# Recognition of a DUF6129 domain-containing protein by a helical minibinder

The binder covered a mixed surface on its target, a DUF6129 domain-containing protein from Gammaproteobacteria. Strands supplied a largely nonpolar floor, two loops added hydrophobic side chains and exposed backbone, and helices contributed several charged groups, most of them acidic.

Target sequence: MISQAQINDIGGLLKQQMIDESSVNELRQKFPDIHFTYCMDDDVIAALPLHEAETFNLYLIDSRNHCLCFTQDMEIATGIVVAEIEAA

Starting minibinder, 73 residues: SRLFQDRVTILMLSLLAAREMGSQENMDRAKALIRKLLQESAKPDEVDYSGFDPDIAAIVREIVAEVVAEKNQ

The predicted pose of the binder on its target:
Amino acid sequence: MISQAQINDIGGLLKQQMIDESSVNELRQKFPDIHFTYCMDDDVIAALPLHEAETFNLYLIDSRNHCLCFTQDMEIATGIVVAEIEAA
Amino acid sequence: SRLFQDRVTILMLSLLAAREMGSQENMDRAKALIRKLLQESAKPDEVDYSGFDPDIAAIVREIVAEVVAEKNQ
């Protein structure tokens, strides 16, 4: 389960810095119960972001039972994809 | 690095989603992105396939093999 408050906090942290290995590792340290995965937003096909920002989108992942898939359900979500949007 | 594996993982999710939609166009897009990422990688043969459908993993392993062979030439 991932709450809206956690999503908002994560979004706030990411808005103030470059998205790189350091910033993603900081998220892993601050939210140890959430599995964080990085990609470019262009890597995501057929999923809708739960949180949109200027330089990134956040997507939810269900990683239960050793299967990974995108979800829209915050109650079953176990992970967040941090999807960087490159500046044009 | 961890960011490399993360991107491969998400691209495998995209490949799975494209297959489930029955969209060859989106499957081809996902494969092309995977190939490009592997071509830019220093260690393209270090992919973790844990938790993925064997058919999806097999597709990606084939692309890895092709990219590794190209780099060894």
């Amino acid at each position: 389960m991932i709450s809206q408050a956690q999503i908002n906090d994560i979004g706030g942290l990411l808005k103030q810095q470059m998205i790189d290995e350091s910033s993603v590792n900081e998220l892993r340290q601050k939210f140890p119960d959430i599995h964080f995965t990085y990609c470019m937003d262009d890597d995501v096909i057929a999923a809708l972001p739960l949180h949109e920002a200027e330089t990134f989108n956040l997507y939810l992942i269900d990683s239960r039972n050793h299967c990974l898939c995108f979800t829209q359900d915050m109650e079953i979500a176990t992970g967040i994809v941090v999807a960087e949007i490159e500046a044009a | 690095s961890r960011l490399f594996q993360d991107r491969v993982t998400i691209l495998m999710l995209s490949l799975l989603a494209a297959r489930e939609m029955g969209s060859q166009e989106n499957m081809d897009r996902a494969k092309a992105l995977i190939r490009k990422l592997l071509q830019e990688s220093a260690k393209p043969d270090e992919v973790d396939y844990s938790g993925f459908d064997p058919d999806i993993a097999a597709i990606v392993r084939e692309i890895v093999a092709e990219v590794v062979a190209e780099k060894n030439q």

Helix 1 of the binder made most of the contacts. It crossed the target's strand residues T37 to M40, passed the acidic D43, and reached the target loops containing I45 and L68. Helix 2 and a binder loop touched the margins. All structures and binding effects described here, however plausible, were predicted and not measured. Each variant was made from, and compared with, the best design up to that point, called the reference.

## Helix 1 and the binder loop

The first variant changed D to S at position 6 and M to Q at position 21, both in helix 1. Binder D6 had formed a salt bridge with target R28, rested against T37 and Y38, and hydrogen-bonded to the Y38 backbone, while M21 had only grazed target A46. Binding was evaluated for the pair, which was predicted to help, and the variant became the reference. S6 kept just a light touch on T37 and Y38, whereas Q21 settled against A46. Better packing, or relief from the cost of partly burying a carboxylate, may have outweighed the lost bonds, but the two contributions could not be separated.

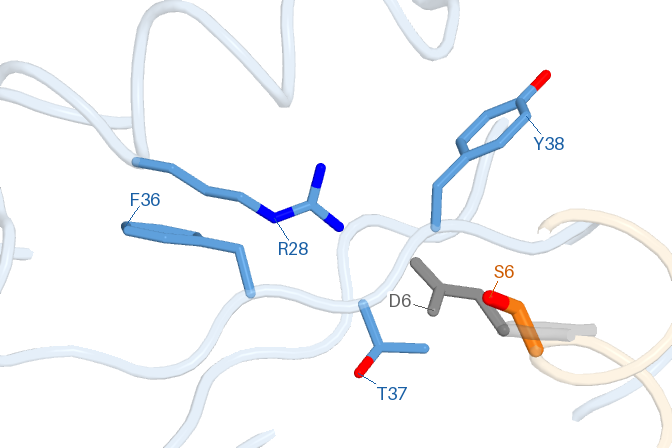
D to S at position 6, with the old side chain in gray, the new one in orange, and target R28, F36, T37 and Y38 in blue. Each close-up shows one of several predicted models, with close polar atoms joined by dashes; the discussion ignores those that don't recur across predictions.

In the binder loop, S to A at position 50 replaced a serine that brushed target L68. In silico, the variant's affinity was on par with the reference, which was retained. Alanine touched L68 just as lightly, suggesting that the hydroxyl group had contributed little.

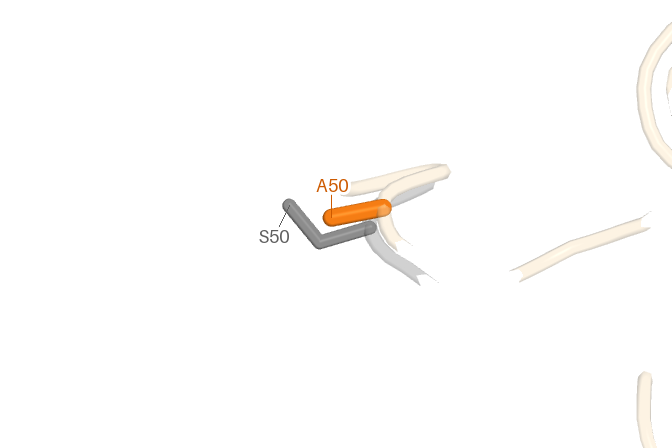
S to A at position 50, with no target residue near enough to be drawn.

The substitution of I to H at position 10 altered a helix 1 residue nestled among target T37, C39, D43 and V81. Its computed effect was to reduce binding, and isoleucine stayed. Histidine hydrogen-bonded to T37 and still met C39 and V81, but no longer D43, while binder N26 gained contact with target A46. A hydrogen bond was probably poor compensation for placing a polar ring in a largely nonpolar site.

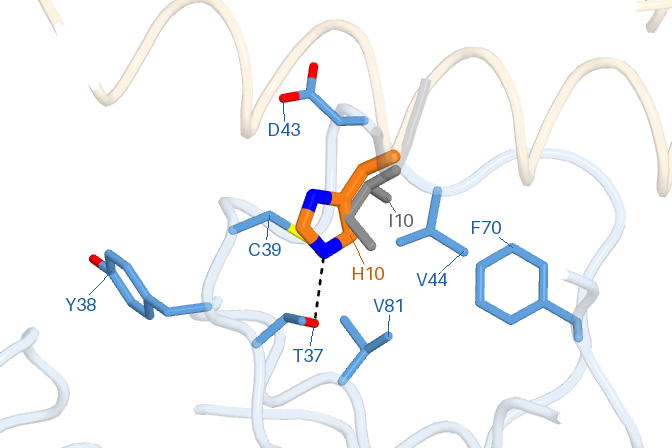
I to H at position 10, among target residues including T37, C39, D43 and V81.

S to G at position 6 removed a side chain that had only skimmed target T37 and Y38. The variant was expected to bind more tightly than the reference, and took its place. Glycine lay lightly against T37, Y38 and C39, while binder R7 gained packing against target M40, and binder I10 against target V44. The absence of a side chain may have let helix 1 sit closer to the strand, offsetting glycine's usual cost in a helix.

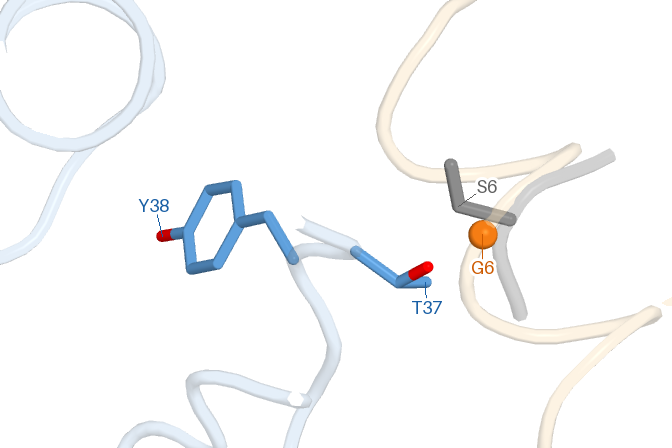
S to G at position 6, beside target T37 and Y38.

Farther along the helix, A to G at position 17 deleted a methyl group that rested on target A46. Here predicted binding suffered, and alanine was kept. Glycine scarcely reached A46, so the substitution probably gave up packing and some helix stability with nothing in return.

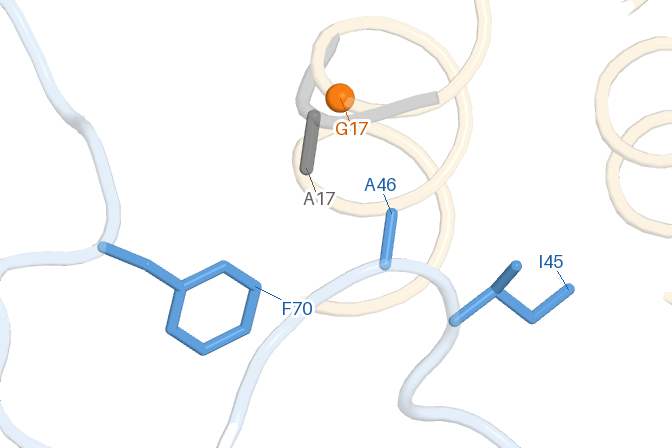
A to G at position 17, near target I45, A46 and F70.

The next variant combined L to R at position 13 with A to Y at position 30. Binder L13 had lain against target I61, L68, C69 and F70, while A30, in helix 2, had grazed target I45. On this prediction, the pair would make binding much weaker, and it was discarded. No reliable bound arrangement emerged. A charge driven into a hydrophobic patch was a plausible cause, although the bulky tyrosine could also have interfered.

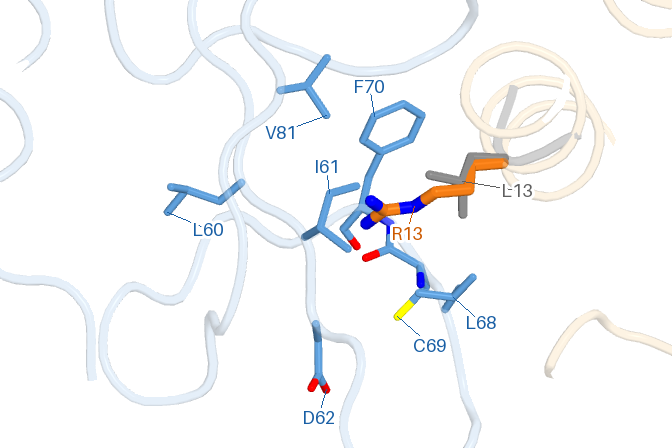
L to R at position 13, with the variant laid onto the earlier design's pose near target I61, L68, C69 and F70.

## Around target D43 and the adjoining loop

R to K at position 7 preserved the charge of a helix 1 residue that lay along target C39, M40 and D43 and formed a salt bridge with D43. When binding was modelled, the substitution hurt it, so arginine remained. Lysine made only glancing contact with D43. Binder L16 gained target C69, but binder L3 and I10 lost their packing against target Y38 and V44, respectively. Charge alone seemed insufficient without the reach and flat guanidinium group of arginine.

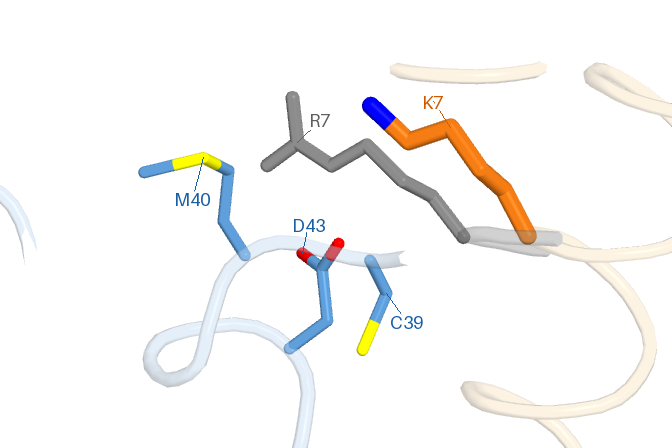
R to K at position 7, facing target C39, M40 and D43.

R to M at position 7 was then paired with L to E at position 13, replacing both the salt-bridge partner of target D43 and the leucine on the target's L68 to F70 patch. In silico, affinity declined sharply relative to the reference, and neither substitution was kept. The binder could not be placed with confidence. Losing the ion pair or burying a carboxylate could each have been responsible.

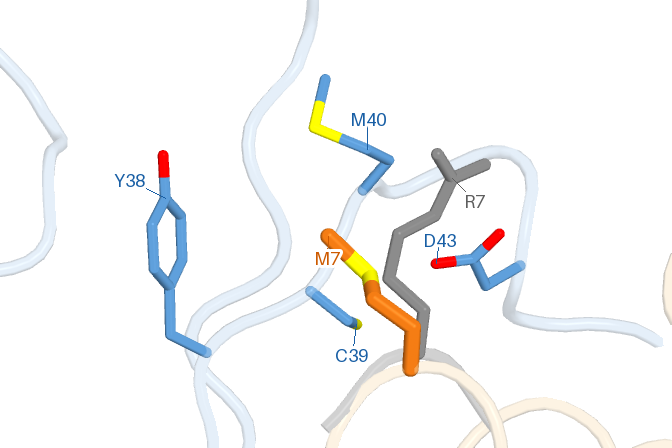
R to M at position 7, with the variant laid onto the earlier design's pose beside target Y38, C39, M40 and D43.

Another variant joined L to M at position 11, in helix 1, with F to A at position 52, in the loop. The old residues had pressed against target D43 and L68, respectively. What the pair did to predicted binding was reduce it, leaving the reference unchanged. M11 still met D43, but A52 had no lasting contact. Binder L33 gained packing against target D43 and I45, while binder R7 lost target M40 and binder L13 lost target C69. This suggested a shift in the binder's seating, attributable to neither substitution alone.

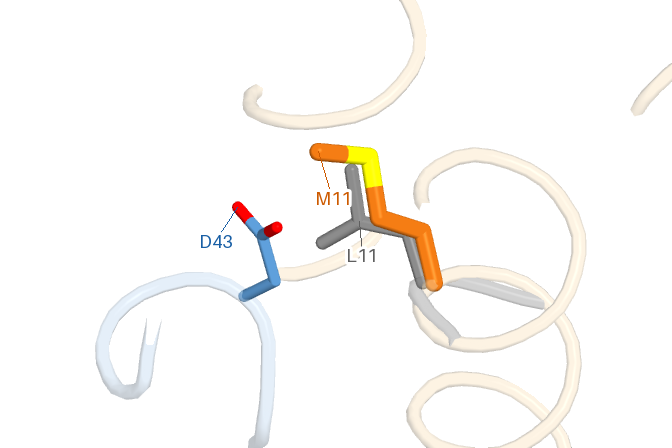
L to M at position 11, next to target D43.

In helix 2, L to Y at position 33 enlarged a residue that only just reached target D42 and I45. The variant was expected to bind less tightly than the reference and was set aside. Tyrosine packed against D42, a gain that did not itself explain the result. The ring may have deprived that carboxylate of water.

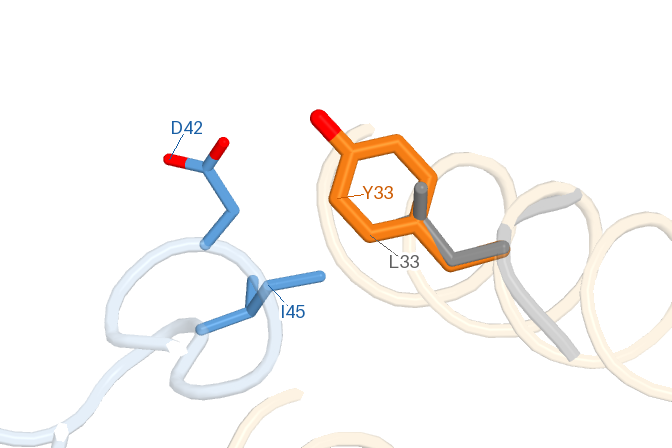
L to Y at position 33, near target D42 and I45.

A to L at position 17 came together with R to L at position 29. Binder A17 had rested on target A46, and R29, in helix 2, had brushed target I45. With these two leucines, computed binding suffered, and neither was carried forward. L17 contacted target A46 and A47, and L29 lay against I45. The added packing did not account for the decline, though crowding at position 17 or loss of a positive charge near an acidic surface might have.

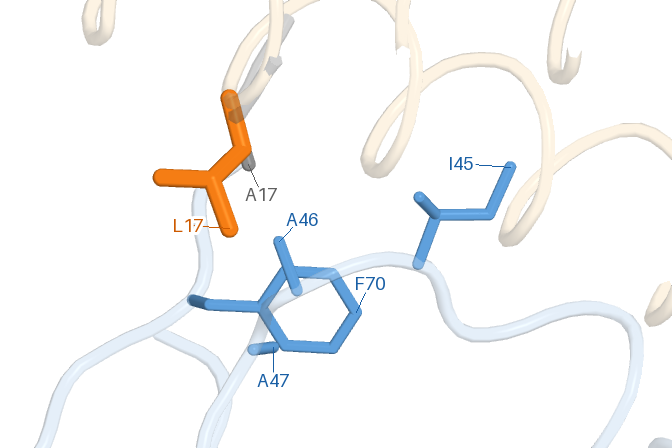
A to L at position 17, alongside target I45, A46, A47 and F70.

A to L at position 17 was also combined with R to E at position 7, changing the alanine on target A46 and the arginine paired with target D43. The prediction was for far weaker binding, and the reference stood. The model gave no trustworthy placement. Repulsion between binder E7 and target D43 was a likely contributor, but its share could not be separated from that of the leucine.

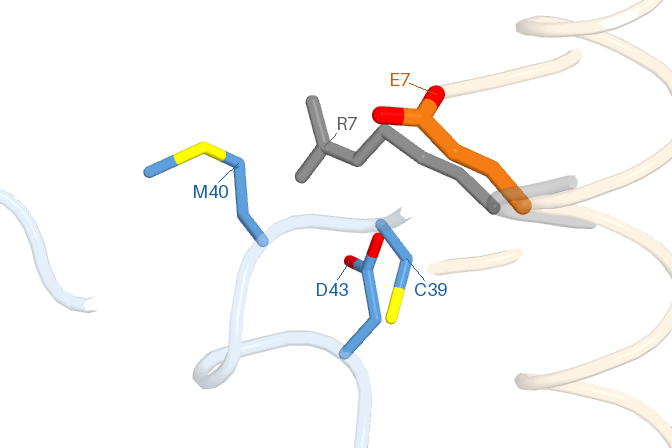
R to E at position 7, with target C39, M40 and D43.

L to K at position 11 put a positive charge where leucine had leaned on target D43. Binding was evaluated for this substitution, which was predicted to hurt it severely, and leucine was retained. Lysine kept the contact with D43 and added a salt bridge. However, binder R7 lost its packing against target C39 and M40, binder L3 exchanged target Y38 for E21, and binder L33 gained target I45. The new ion pair seemed to come at the price of pulling helix 1 away from the strand.

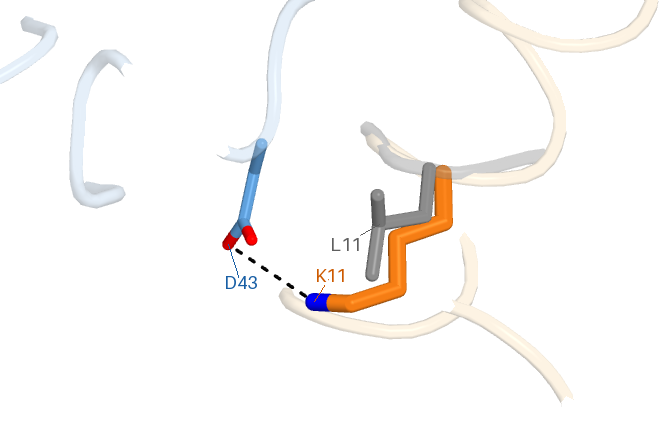
L to K at position 11, opposite target D43.

## The rim of the interface and its neighbors

Near the start of helix 1, R to Y at position 2 replaced an arginine that touched target E21 but also lay close to the like charge of target R28. In silico, affinity declined relative to the reference, which was kept. Tyrosine found no steady partner, and binder I10 lost target V44. Contact with the acidic E21 was apparently worth more than relief from any repulsion.

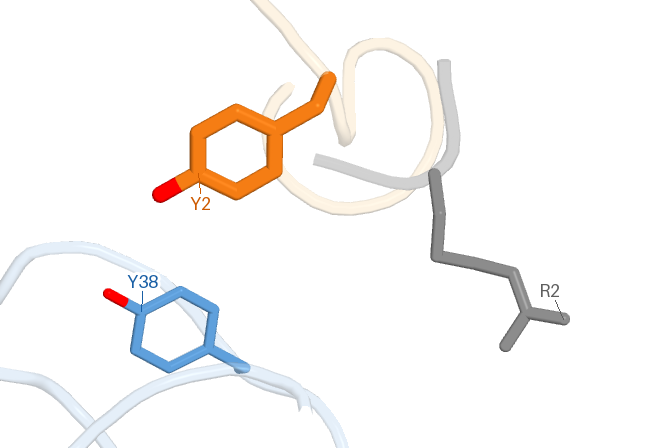
R to Y at position 2, with the old binder laid onto the new pose near target Y38.

In the binder loop, F to I at position 52 exchanged an aromatic ring lying against target L68 for a smaller, branched side chain. Its modelled effect was to improve binding, and the variant became the reference. Isoleucine only brushed L68, so its own contacts did not explain the gain. In this model the neighboring binder G51 shared a backbone-to-backbone hydrogen bond with L68, an arrangement the smaller residue may have suited.

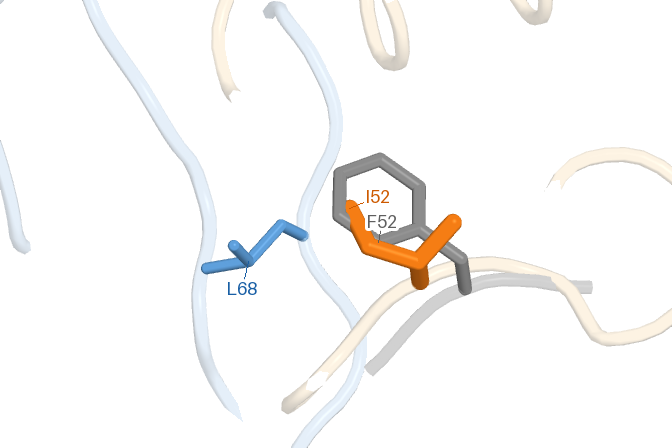
F to I at position 52, beside target L68.

L to Y at position 11 and A to E at position 30 were introduced together. The leucine had packed against target D43, and the alanine had grazed target I45. Predicted binding suffered greatly, and the pair was dropped. With no dependable model of the complex, the cause remained uncertain. Both a bulky ring beside D43 and an extra negative charge near the acidic surface were candidates.

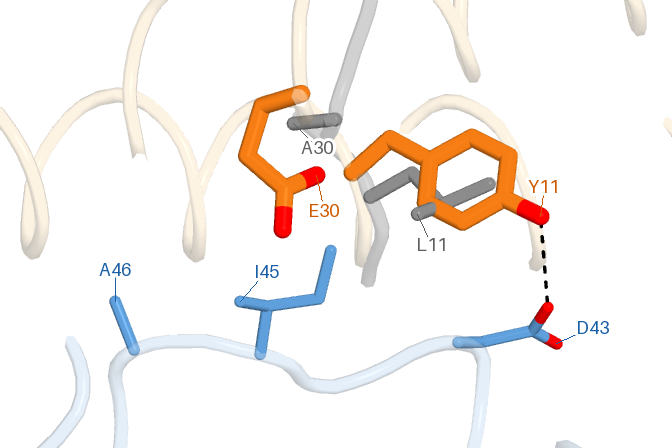
L to Y at position 11 and A to E at position 30, with target D43, I45 and A46.

L to D at position 3 changed a helix 1 residue whose side chain covered target Y38 and C39 and whose backbone hydrogen-bonded to target E21. On this prediction, aspartate would make binding weaker, so leucine stayed. D3 hardly touched Y38. Binder R7 and I10 lost target M40 and V44, respectively, and binder Q21 lost a hydrogen bond to the backbone of target A46. Such distant losses suggested that the leucine helped to seat the whole helix.

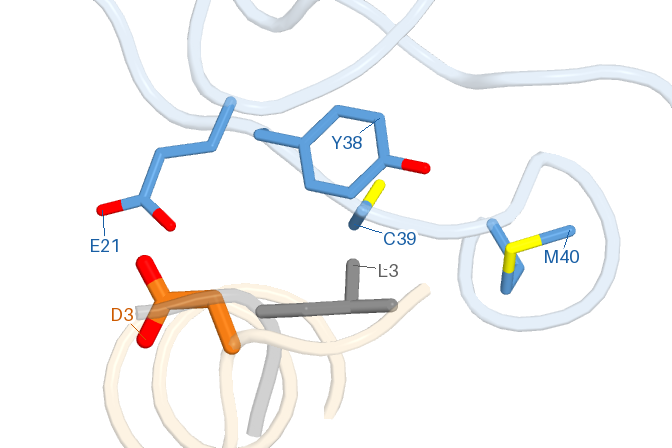
L to D at position 3, near target E21, Y38, C39 and M40.

L to S at position 33 was combined with K to A at position 43. Binder L33 had skimmed target D42 and I45, while binder K43, in a loop, had made no persistent contact. The variant was expected to bind about as well as the reference, which it did not replace. Neither new residue engaged the target steadily, consistent with the old ones having contributed little.

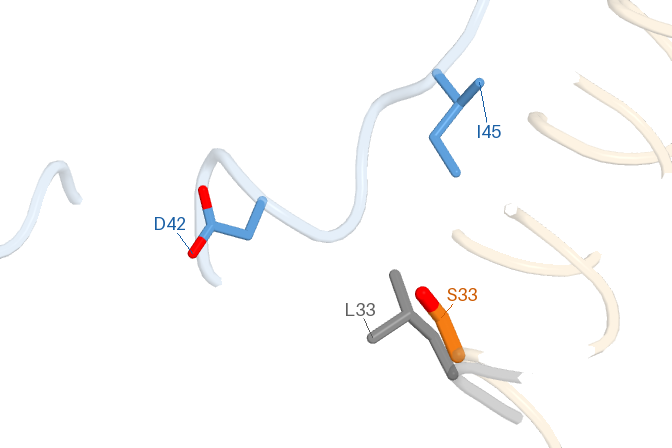
L to S at position 33, with target D42 and I45.

## The interface as a whole

The best design overall was the variant that introduced I52. Relative to the start, it carried D to G at position 6, M to Q at position 21 and F to I at position 52. It was predicted to bind far better than the starting design, and its interface was modelled with confidence.

Final sequence: SRLFQGRVTILMLSLLAAREQGSQENMDRAKALIRKLLQESAKPDEVDYSGIDPDIAAIVREIVAEVVAEKNQ

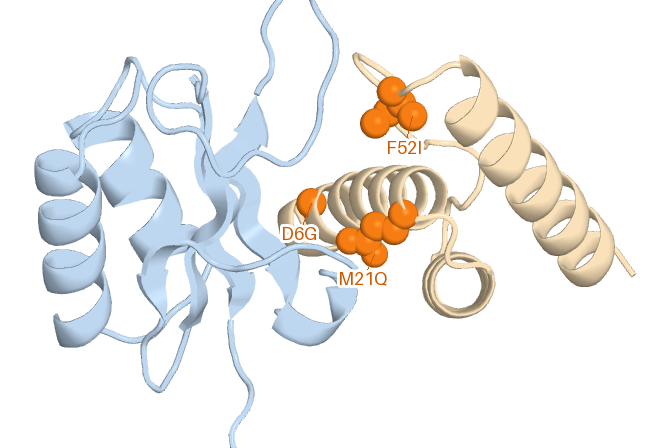
The whole final complex, with the target in pale blue, the binder in pale orange, and the side chains that differ from the start as orange spheres.

The predictions favored a binder whose first helix lay close along the target's strand. Nonpolar side chains carried much of that fit: binder L3 on target Y38 and C39, I10 among target T37, C39, D43, V44 and V81, and L13 on target L68 to F70. Target D43 was best served by a salt bridge from arginine at position 7, with leucine alongside at position 11. Glycine was preferred at position 6, alanine at position 17, and arginine at position 2 beside target E21. Binder S14, Q21 and G51 supplied hydrogen bonds to the target's backbone, N26 and R29 rested on target I45, and isoleucine suited loop position 52 better than phenylalanine did.

The predictions disfavored polar or charged replacements at positions 3, 10 and 11, tyrosine at position 33, and even the conservative exchange of R7 for lysine. Charges at position 13 and larger residues at position 30 also appeared best avoided, although these were seen only in paired substitutions. On this surface, an added hydrogen bond or salt bridge seemed to count for less than keeping helix 1 well seated.